The target was a Tubby C-terminal domain-containing protein from Bacillales.

Target sequence: MQKYTYSPPKVKASTKLVPVIDGQNRAVCSFKRVYNHFFERLADSLLGFDYVVQLDVLSSDGRLRFRGKKLPRWGRTQYEITDCSSNETYRITYKSWQAVAPEFRITSNSGEYSVKKEPMGWAAFYDQGVEAARWKMKTTEMFKTYLEIDDHCPIQEPAFFVCLFQCLFYIGK

Starting antibody Fv, with heavy chain (HC) and light chain (LC) each numbered sequentially: VH: EVQLVESGGGLIQPGGSLRLSCAASGLTISDYGMHWVRQAPGKGLEWVSVLFEGDKTYYADSVKGRFTISRNNSKNTLYLQMNSLRAEDTAIYYCARSDNLYLDSWGQGTLVTVSS VL: DIQMTQSPSSVSASVGDRVTITCRASQGIGYFLAWYQQKPGKAPQLLIYAASYLQSGVPPRFSGSGSGTDFTLTITSLQPEDFASYYCQQAYIVDSLTFGGGTKVEIK

Predicted starting complex, target first:
């Protein structure tokens, strides 16, 4: 079990880099929000729209490793994560929609996965029905966020899970 | 807006003890990593200690076992208890806040002089 | 612990000059590096974080670059207020921060 933590920005619309810390107190990646237009940043900041237009996750060497986006569409939101090292894409769609316990399907060329969020609990990432990673944001700790990746998870990059869970569940101030 | 004000410095003999305080305004110190950084006269910066928001503490090797970092949340104040002081502990001691690893707010420092 | 080596230890320069300061880490630290400015008699101030990102309010004549072990701070047109000491600091090992020895930028 590999463990990671990070503290989201104190301002929801912030575009500052947020470092992700491993269980040995090493910084291993960073993420930031990206707005493709100044107007979108202003609207999200002032009107409280819950837009995550784009999330960039940088590896420790500063290269863009994963990019997450909301996909514009009618109906339920979908997301796309791009592995910028391989150009593999992951499409995230709702499997069942509930405001407090959503379930998602993740599809890519390399596999199919799912995410399920328990109310007031951990969000869990499943490979073939087996929990392989989990994520939790503690509102009582100013949204300090915890990520755990099982040693047998087919994806071992914390940057992937930060991209995934921040796109799906980020609730900032 | 953010202000950090150190106090409690002074002249002390080797082997003595001293407690530094850092009063904070414009932030809640329990929400951030809080650090002590010192600077000997005419010398560079040396990190001393951190207290993270989860109450984990870490110390530079040069002060482990002698210095204790702590806070009082109701007073919004950070402390550094310094025991068994040595001449090489003579420095200006700065209180600093980290927001995601980087020390983005600093106090003006308080001078500690250790000499006989 | 990660040792941070700065060079030069001092530099004499005139207003308008380009000044370059280097910082080397004893092991790879990714881009987790900060630069601080300290004016005489004052506390340090954060200048650059994550190797290349300017802190709010920092003039654009300051820039940072590098990753891994080698980092550079550049001032492209030195101003009177830039005569100060500059320190790098690794933020890769978050429970044992280390600073470079500093570089003093002096008026020629």
């Amino acid at each position: 079990m590999q463990k990671y933590t990070y503290s989201p920005p104190k301002v929801k619309a912030s575009t500052k880099l947020v470092p992700v810390i491993d269980g040995q107190n090493r910084a291993v990646c960073s993420f930031k929000r990206v707005y493709n237009h100044f107007f979108e940043r202003l609207a999200d900041s002032l009107l409280g729209f819950d837009y995550v237009v784009q999330l960039d996750v940088l590896s420790s060497d500063g290269r863009l490793r994963f990019r997450g986006k909301k996909l514009p569409r009618w109906g339920r939101t979908q997301y796309e994560i791009t592995d910028c090292s391989s150009n593999e894409t992951y499409r995230i769609t709702y499997k069942s929609w509930q405001a407090v316990a959503p379930e998602f399907r993740i599809t890519s060329n390399s596999g199919e996965y799912s995410v399920k969020k328990e109310p007031m609990g951990w969000a869990a990432f499943y490979d073939q029905g087996v929990e392989a990673a989990r994520w939790k944001m503690k509102t009582t700790e100013m949204f300090k966020t915890y990520l755990e990746i099982d040693d047998h998870c087919p994806i071992q990059e914390p940057a992937f899970f930060v991209c995934l869970f921040q796109c799906l569940f980020y609730i900032g101030k | 807006e953010v202000q950090l004000v150190e106090s409690g410095g002074g002249l002390i003999q080797p082997g003595g003890s001293l407690r530094l305080s850092c009063a904070a305004s414009g932030l809640t110190i329990s929400d951030y990593g809080m650090h002590w950084v010192r600077q000997a006269p005419g010398k560079g910066l040396e990190w001393v200690s951190v207290l993270f928001e989860g109450d984990k503490t870490y110390y530079a090797d040069s002060v482990k076992g002698r210095f204790t970092i702590s806070r009082n949340n109701s007073k919004n104040t950070l402390y550094l208890q310094m025991n068994s002081l040595r001449a090489e502990d003579t420095a200006i001691y700065y209180c600093a806040r980290s927001d995601n690893l980087y020390l983005d707010s600093w106090g003006q420092g308080t001078l500690v002089t250790v000499s006989s | 612990d990660i040792q941070m080596t700065q060079s030069p230890s001092s530099v004499s320069a005139s207003v308008g000059d380009r000044v370059t300061i280097t910082c080397r880490a004893s092991q790879g630290i990714g881009y987790f590096l900060a630069w601080y400015q300290q004016k005489p008699g004052k506390a340090p101030q954060l200048l650059i974080y994550a190797a290349s990102y300017l802190q709010s309010g920092v003039p654009p004549r300051f820039s940072g670059s590098g990753s891994g072990t080698d980092f550079t701070l550049t001032i492209t047109s030195l101003q009177p207020e830039d005569f100060a000491s500059y320190y790098c600091q690794q933020a890769y090992i978050v429970d044992s921060l280390t600073f470079g020895g500093g570089t003093k930028v002096e008026i020629k």

All structures and changes in binding reported here were predicted, not measured.

The first candidate changed A to V at LC position 91, in CDR-L3, where the alanine only grazed target A27. The variant behaved as an improved binder in the prediction and became the working design. Valine also only grazed A27. Elsewhere, HC E53 gained a salt bridge with target K10, and HC L101 lost contact with target I21. The larger side chain may have shifted how the Fv sat, but its own contacts did not explain the gain.

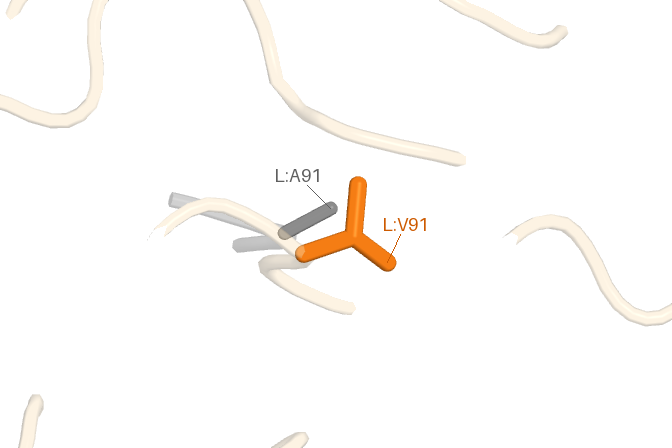
A to V at LC position 91, old side chain gray and new orange, with no target residue (blue in other close-ups) near enough to draw. These views use one predicted model apiece and draw its polar contacts as dashes; the description keeps to bonds found in a majority of the models.

Next came Y to F at LC position 31, in CDR-L1. The tyrosine hydrogen-bonded to target S30, lay against S30, S60, D61 and G62, and shared a backbone hydrogen bond with S60. Predicted binding went up, and the substitution was kept. Phenylalanine gave up the bond to S30, retained the other contacts and added target L17 and L58. Those leucines probably suited a ring without a hydroxyl, a group that is costly to remove from water.

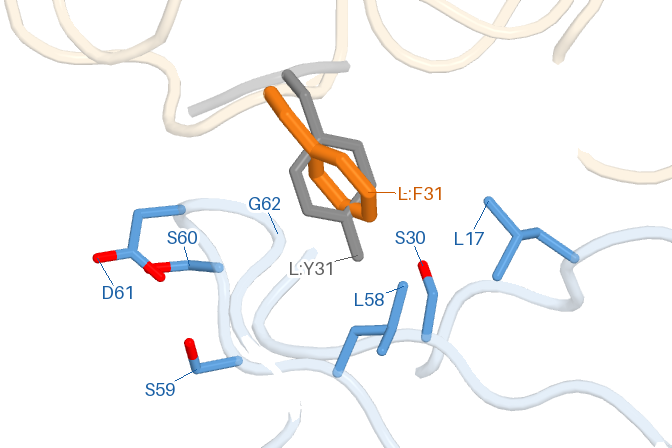
Y to F at LC position 31, with target L17, S30, L58 and S59 through G62.

Another candidate changed I to R at LC position 93, in CDR-L3, where isoleucine rested on target R26. As modeled, it appeared to leave binding unaffected and was not kept. Arginine still touched R26 and added a hydrogen bond to the backbone of target Q24, a gain perhaps offset by bringing two positive side chains together.

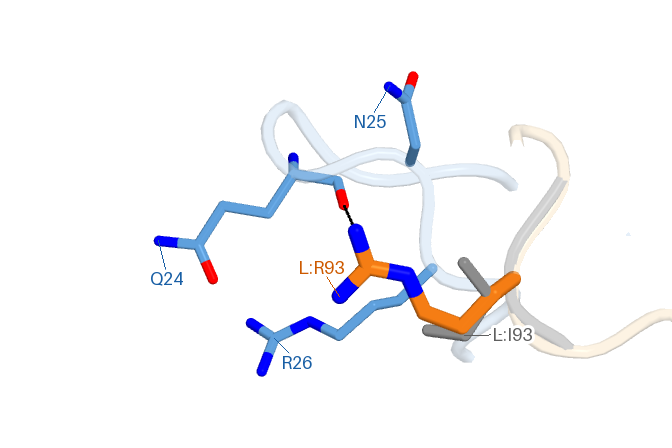
I to R at LC position 93, with target Q24, N25 and R26.

In CDR-H1, D to E at HC position 31 replaced a residue whose backbone hydrogen-bonded to target K10. Predicted recognition of the target was about equal to that of the working design, so aspartate stayed. Glutamate preserved the bond and reached target M142, but that extra contact apparently added little.

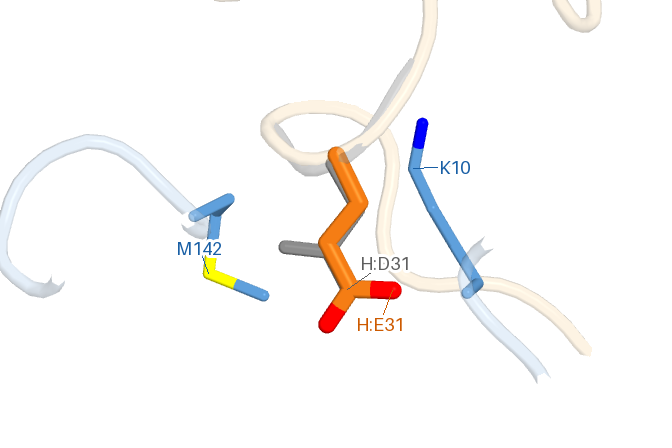
D to E at HC position 31, with target K10 and M142.

D to E at HC position 31 was then combined with G to L at HC position 54 (CDR-H2), N to Q at HC position 100 (CDR-H3) and L to P at LC position 97 (CDR-L3). HC D31 had its backbone bond to target K10, and HC N100 lay against target V18 and P19, while the glycine and leucine made no lasting target contact. I'd call the combination a predicted winner for binding, and all four substitutions entered the working design.

HC E31 now touched target M142 in place of K10, and HC L54 met target E141. HC Q100 kept the V18 and P19 contacts and hydrogen-bonded to the backbone of target S7. LC P97 had no steady partner on the target, and HC L101 regained target I21. Broader HC contact may have helped, though no single substitution could be credited.

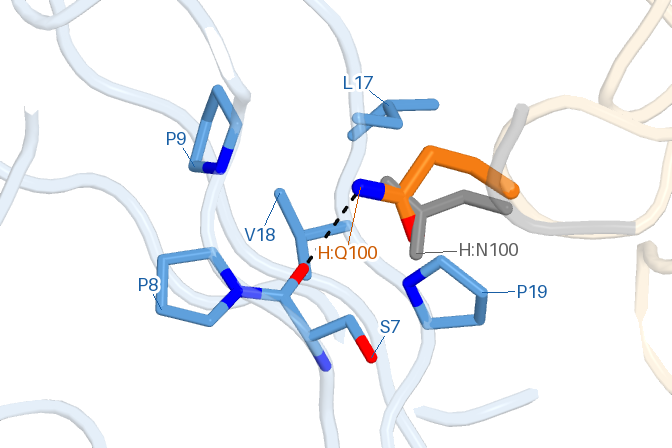
N to Q at HC position 100, with target S7, P8, P9, L17, V18 and P19.

The next candidate carried Y to I at LC position 92, in CDR-L3. The tyrosine leaned on target R26 and A27 and paired its backbone with that of A27. The substitution seemed inconsequential for computed binding and was set aside. Isoleucine reproduced those contacts, suggesting that an aromatic ring was unnecessary. LC Q27 gained a hydrogen bond to target R26, while LC F31 lost its packing against target S60.

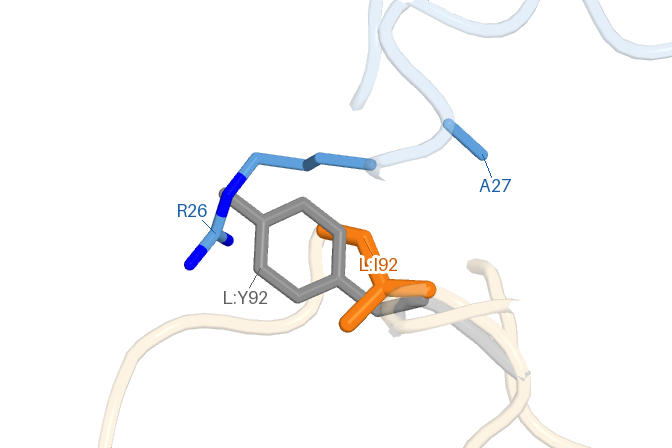
Y to I at LC position 92, with target R26 and A27.

S to N at HC position 30 altered a CDR-H1 residue that just brushed target M142. In the model, the variant behaved as a binder equivalent to the working design, which kept serine. Asparagine made equally faint contact, so the position was probably too peripheral for this exchange to matter.

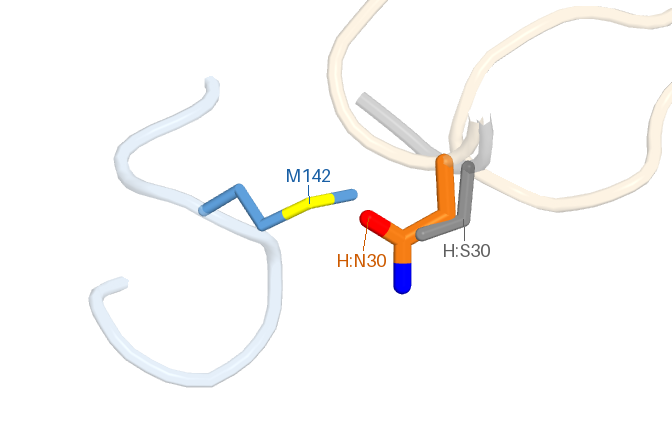
S to N at HC position 30, with target M142.

Y to D at LC position 92 again replaced the tyrosine lying on target R26 and A27. Predicted binding went down, and tyrosine stayed. Aspartate kept the backbone pairing, formed a salt bridge with R26 and added a hydrogen bond to the A27 backbone. The backbone of LC G28 also bonded to R26. However, the packing that both tyrosine and isoleucine had supplied was gone. The new polar bonds likely could not repay that loss and the cost of stripping water from a carboxylate.

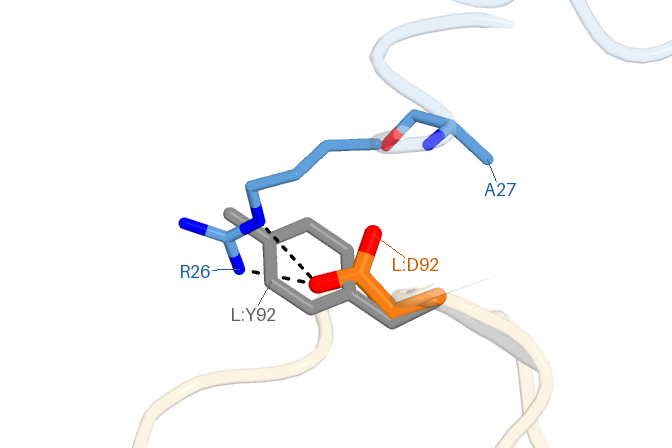
Y to D at LC position 92, with target R26 and A27.

One candidate joined Y to K at HC position 58 (CDR-H2), D to V at HC position 99 (CDR-H3), F to I at LC position 32 (CDR-L1) and Y to N at LC position 92. HC Y58 hydrogen-bonded to target N25, and HC D99 formed a salt bridge with target K16. LC F32 covered target A27, V28, C29 and S60, and LC Y92 lay on target R26 and A27. Predicted recognition was far poorer than in the working design, and none of the four was kept. The Fv could not be placed reliably on the target, so no new contacts could be read. Disturbing several interactions at once was a plausible cause, but their shares were unknown.

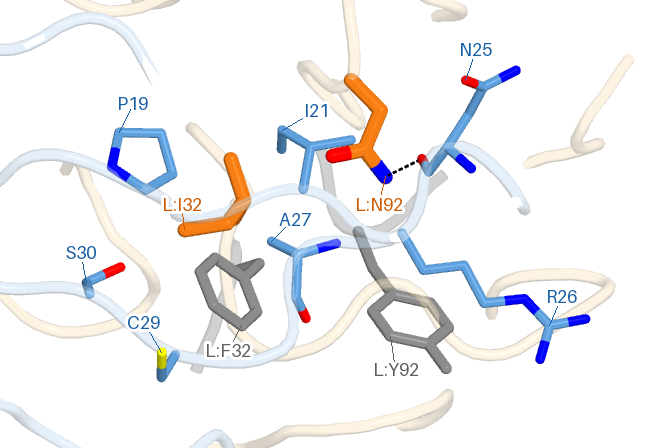
F to I at LC position 32 and Y to N at LC position 92, with target P19, I21, N25, R26, A27, C29 and S30.

Another set comprised L to R at HC position 54, F to Y at LC position 32, Y to R at LC position 53 (CDR-L2) and V to T at LC position 94 (CDR-L3). HC L54 touched target E141, LC F32 covered target A27 through C29 and S60, and LC Y53 rested on target L17. LC V94 contacted target I21 and N25, pairing backbones with the latter. As a prediction, I'd call this set a loser for binding, and it was dropped.

HC R54 added a salt bridge with E141. LC Y32 traded packing against V28 and C29 for hydrogen bonds to the C29 backbone and target S30. LC R53 still touched L17 but sat near the like charge of target K32. LC T94 lost valine's packing while adding a bond to the N25 backbone. HC L101 also left target I21, and LC framework residue S67 left target D61. Lost packing and charge repulsion may together have outweighed the new bonds.

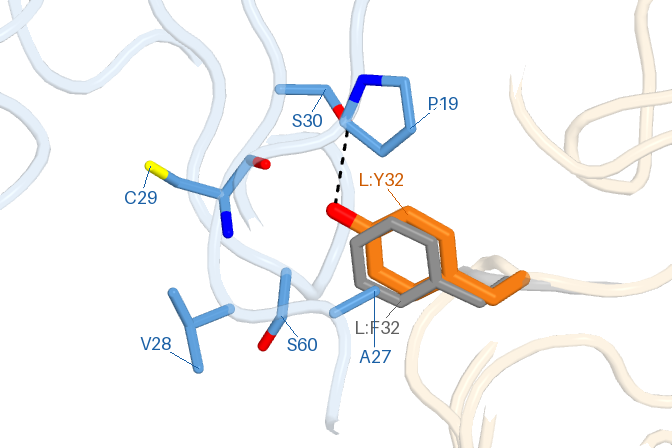
F to Y at LC position 32, with target P19, A27 through S30, and S60.

Y to A at HC position 58 removed the side chain that hydrogen-bonded to target N25. Placed in the working design, it seemed inconsequential for predicted binding and was not adopted. Alanine had no stable target contact, and HC L101 slipped off target I21. Both interactions therefore appeared dispensable in this setting.

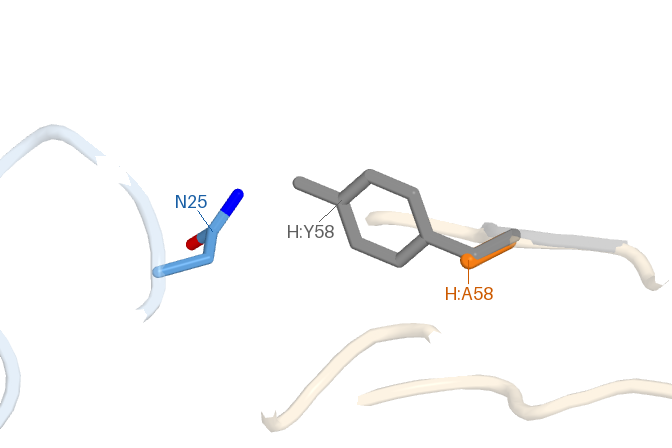
Y to A at HC position 58, with target N25.

Y to F at LC position 53 took the hydroxyl off the ring resting on target L17. The modeled variant bound about as well as the working design, which kept tyrosine. Phenylalanine held the same contact, suggesting that the hydroxyl contributed little.

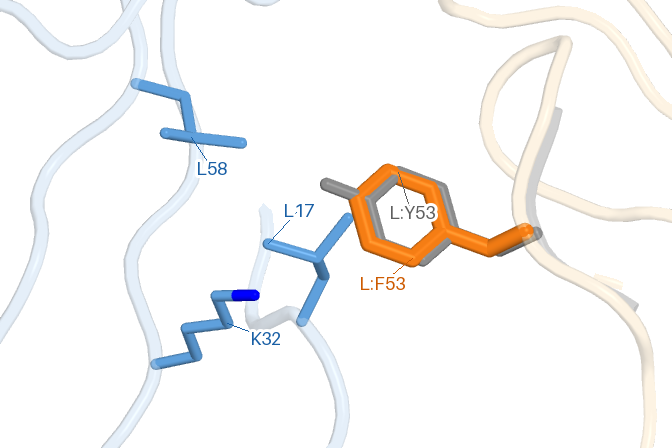
Y to F at LC position 53, with target L17, K32 and L58.

Q to N at HC position 100 restored the starting residue where glutamine touched target V18 and P19 and bonded to the S7 backbone. Computed binding stayed put, and glutamine remained. Asparagine touched only P19, so the S7 bond was unlikely to explain the earlier combined gain by itself.

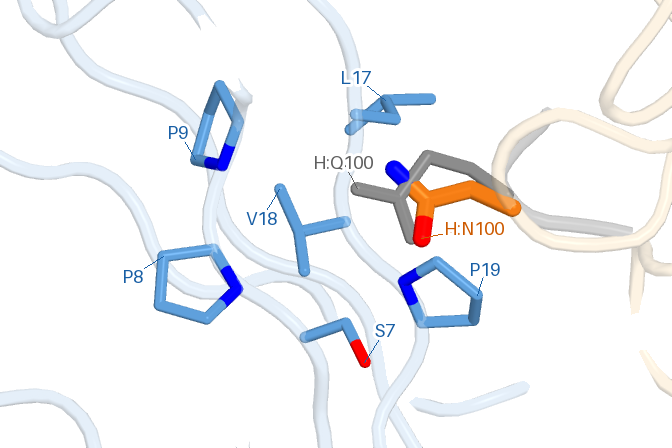
Q to N at HC position 100, with target S7, P8, P9, L17, V18 and P19.

D to E at HC position 99 lengthened the acidic side chain paired with target K16. As modeled, it appeared to leave binding unchanged, and aspartate stayed. Glutamate formed the same salt bridge, perhaps because the flexible lysine accommodated either length.

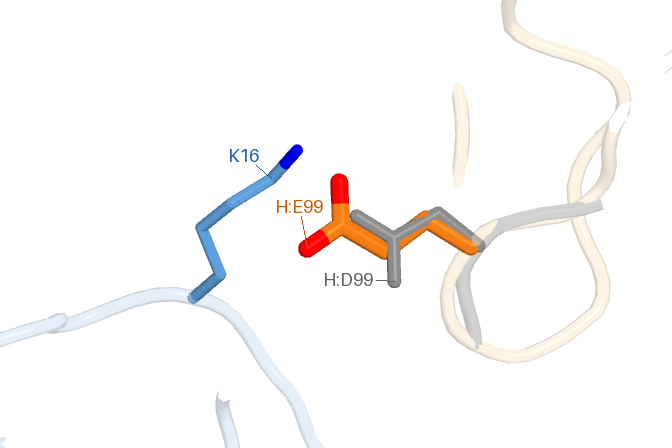
D to E at HC position 99, with target K16.

The best design overall carried F31, V91 and P97 on the LC and E31, L54 and Q100 on the HC. It was predicted to bind far better than the starting Fv, with a confidently modeled interface.

Final sequence: VH: EVQLVESGGGLIQPGGSLRLSCAASGLTISEYGMHWVRQAPGKGLEWVSVLFELDKTYYADSVKGRFTISRNNSKNTLYLQMNSLRAEDTAIYYCARSDQLYLDSWGQGTLVTVSS VL: DIQMTQSPSSVSASVGDRVTITCRASQGIGFFLAWYQQKPGKAPQLLIYAASYLQSGVPPRFSGSGSGTDFTLTITSLQPEDFASYYCQQVYIVDSPTFGGGTKVEIK

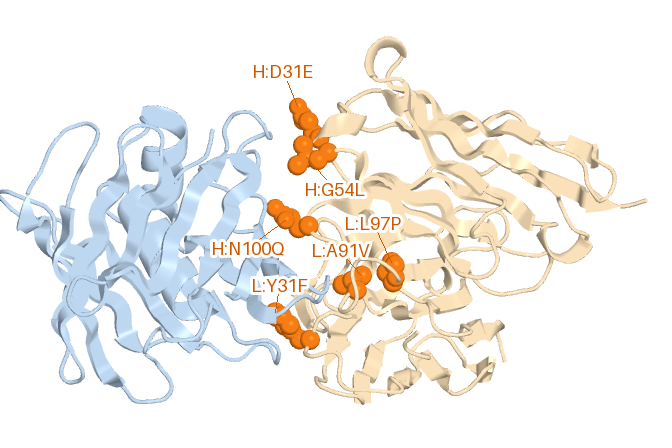
The final complex, with the target pale blue, the binder pale orange and side chains that differ from the start as orange spheres.

For this target, the predictions favored nonpolar LC side chains over the surface formed by target L17, I21, N25 through S30 and L58 through G62, supported by backbone hydrogen bonds from LC positions 31, 92 and 94. Phenylalanine was preferred to tyrosine at LC 31, and valine to alanine at LC 91. Tyrosine or isoleucine served at LC 92, and tyrosine or phenylalanine at LC 53. LC F32 and V94 looked worth preserving, though they were replaced only in combinations.

On the HC, either acidic residue at position 99 paired with target K16, while Q100 and L101 covered target P19. HC E31, L54 and Q100 were favored as a group with LC P97, and HC positions 30 and 58 and LC position 93 tolerated the substitutions tried singly. The predictions disfavored aspartate at LC 92 and, less certainly, other trades of packing for polar bonds or a positive charge beside target K32.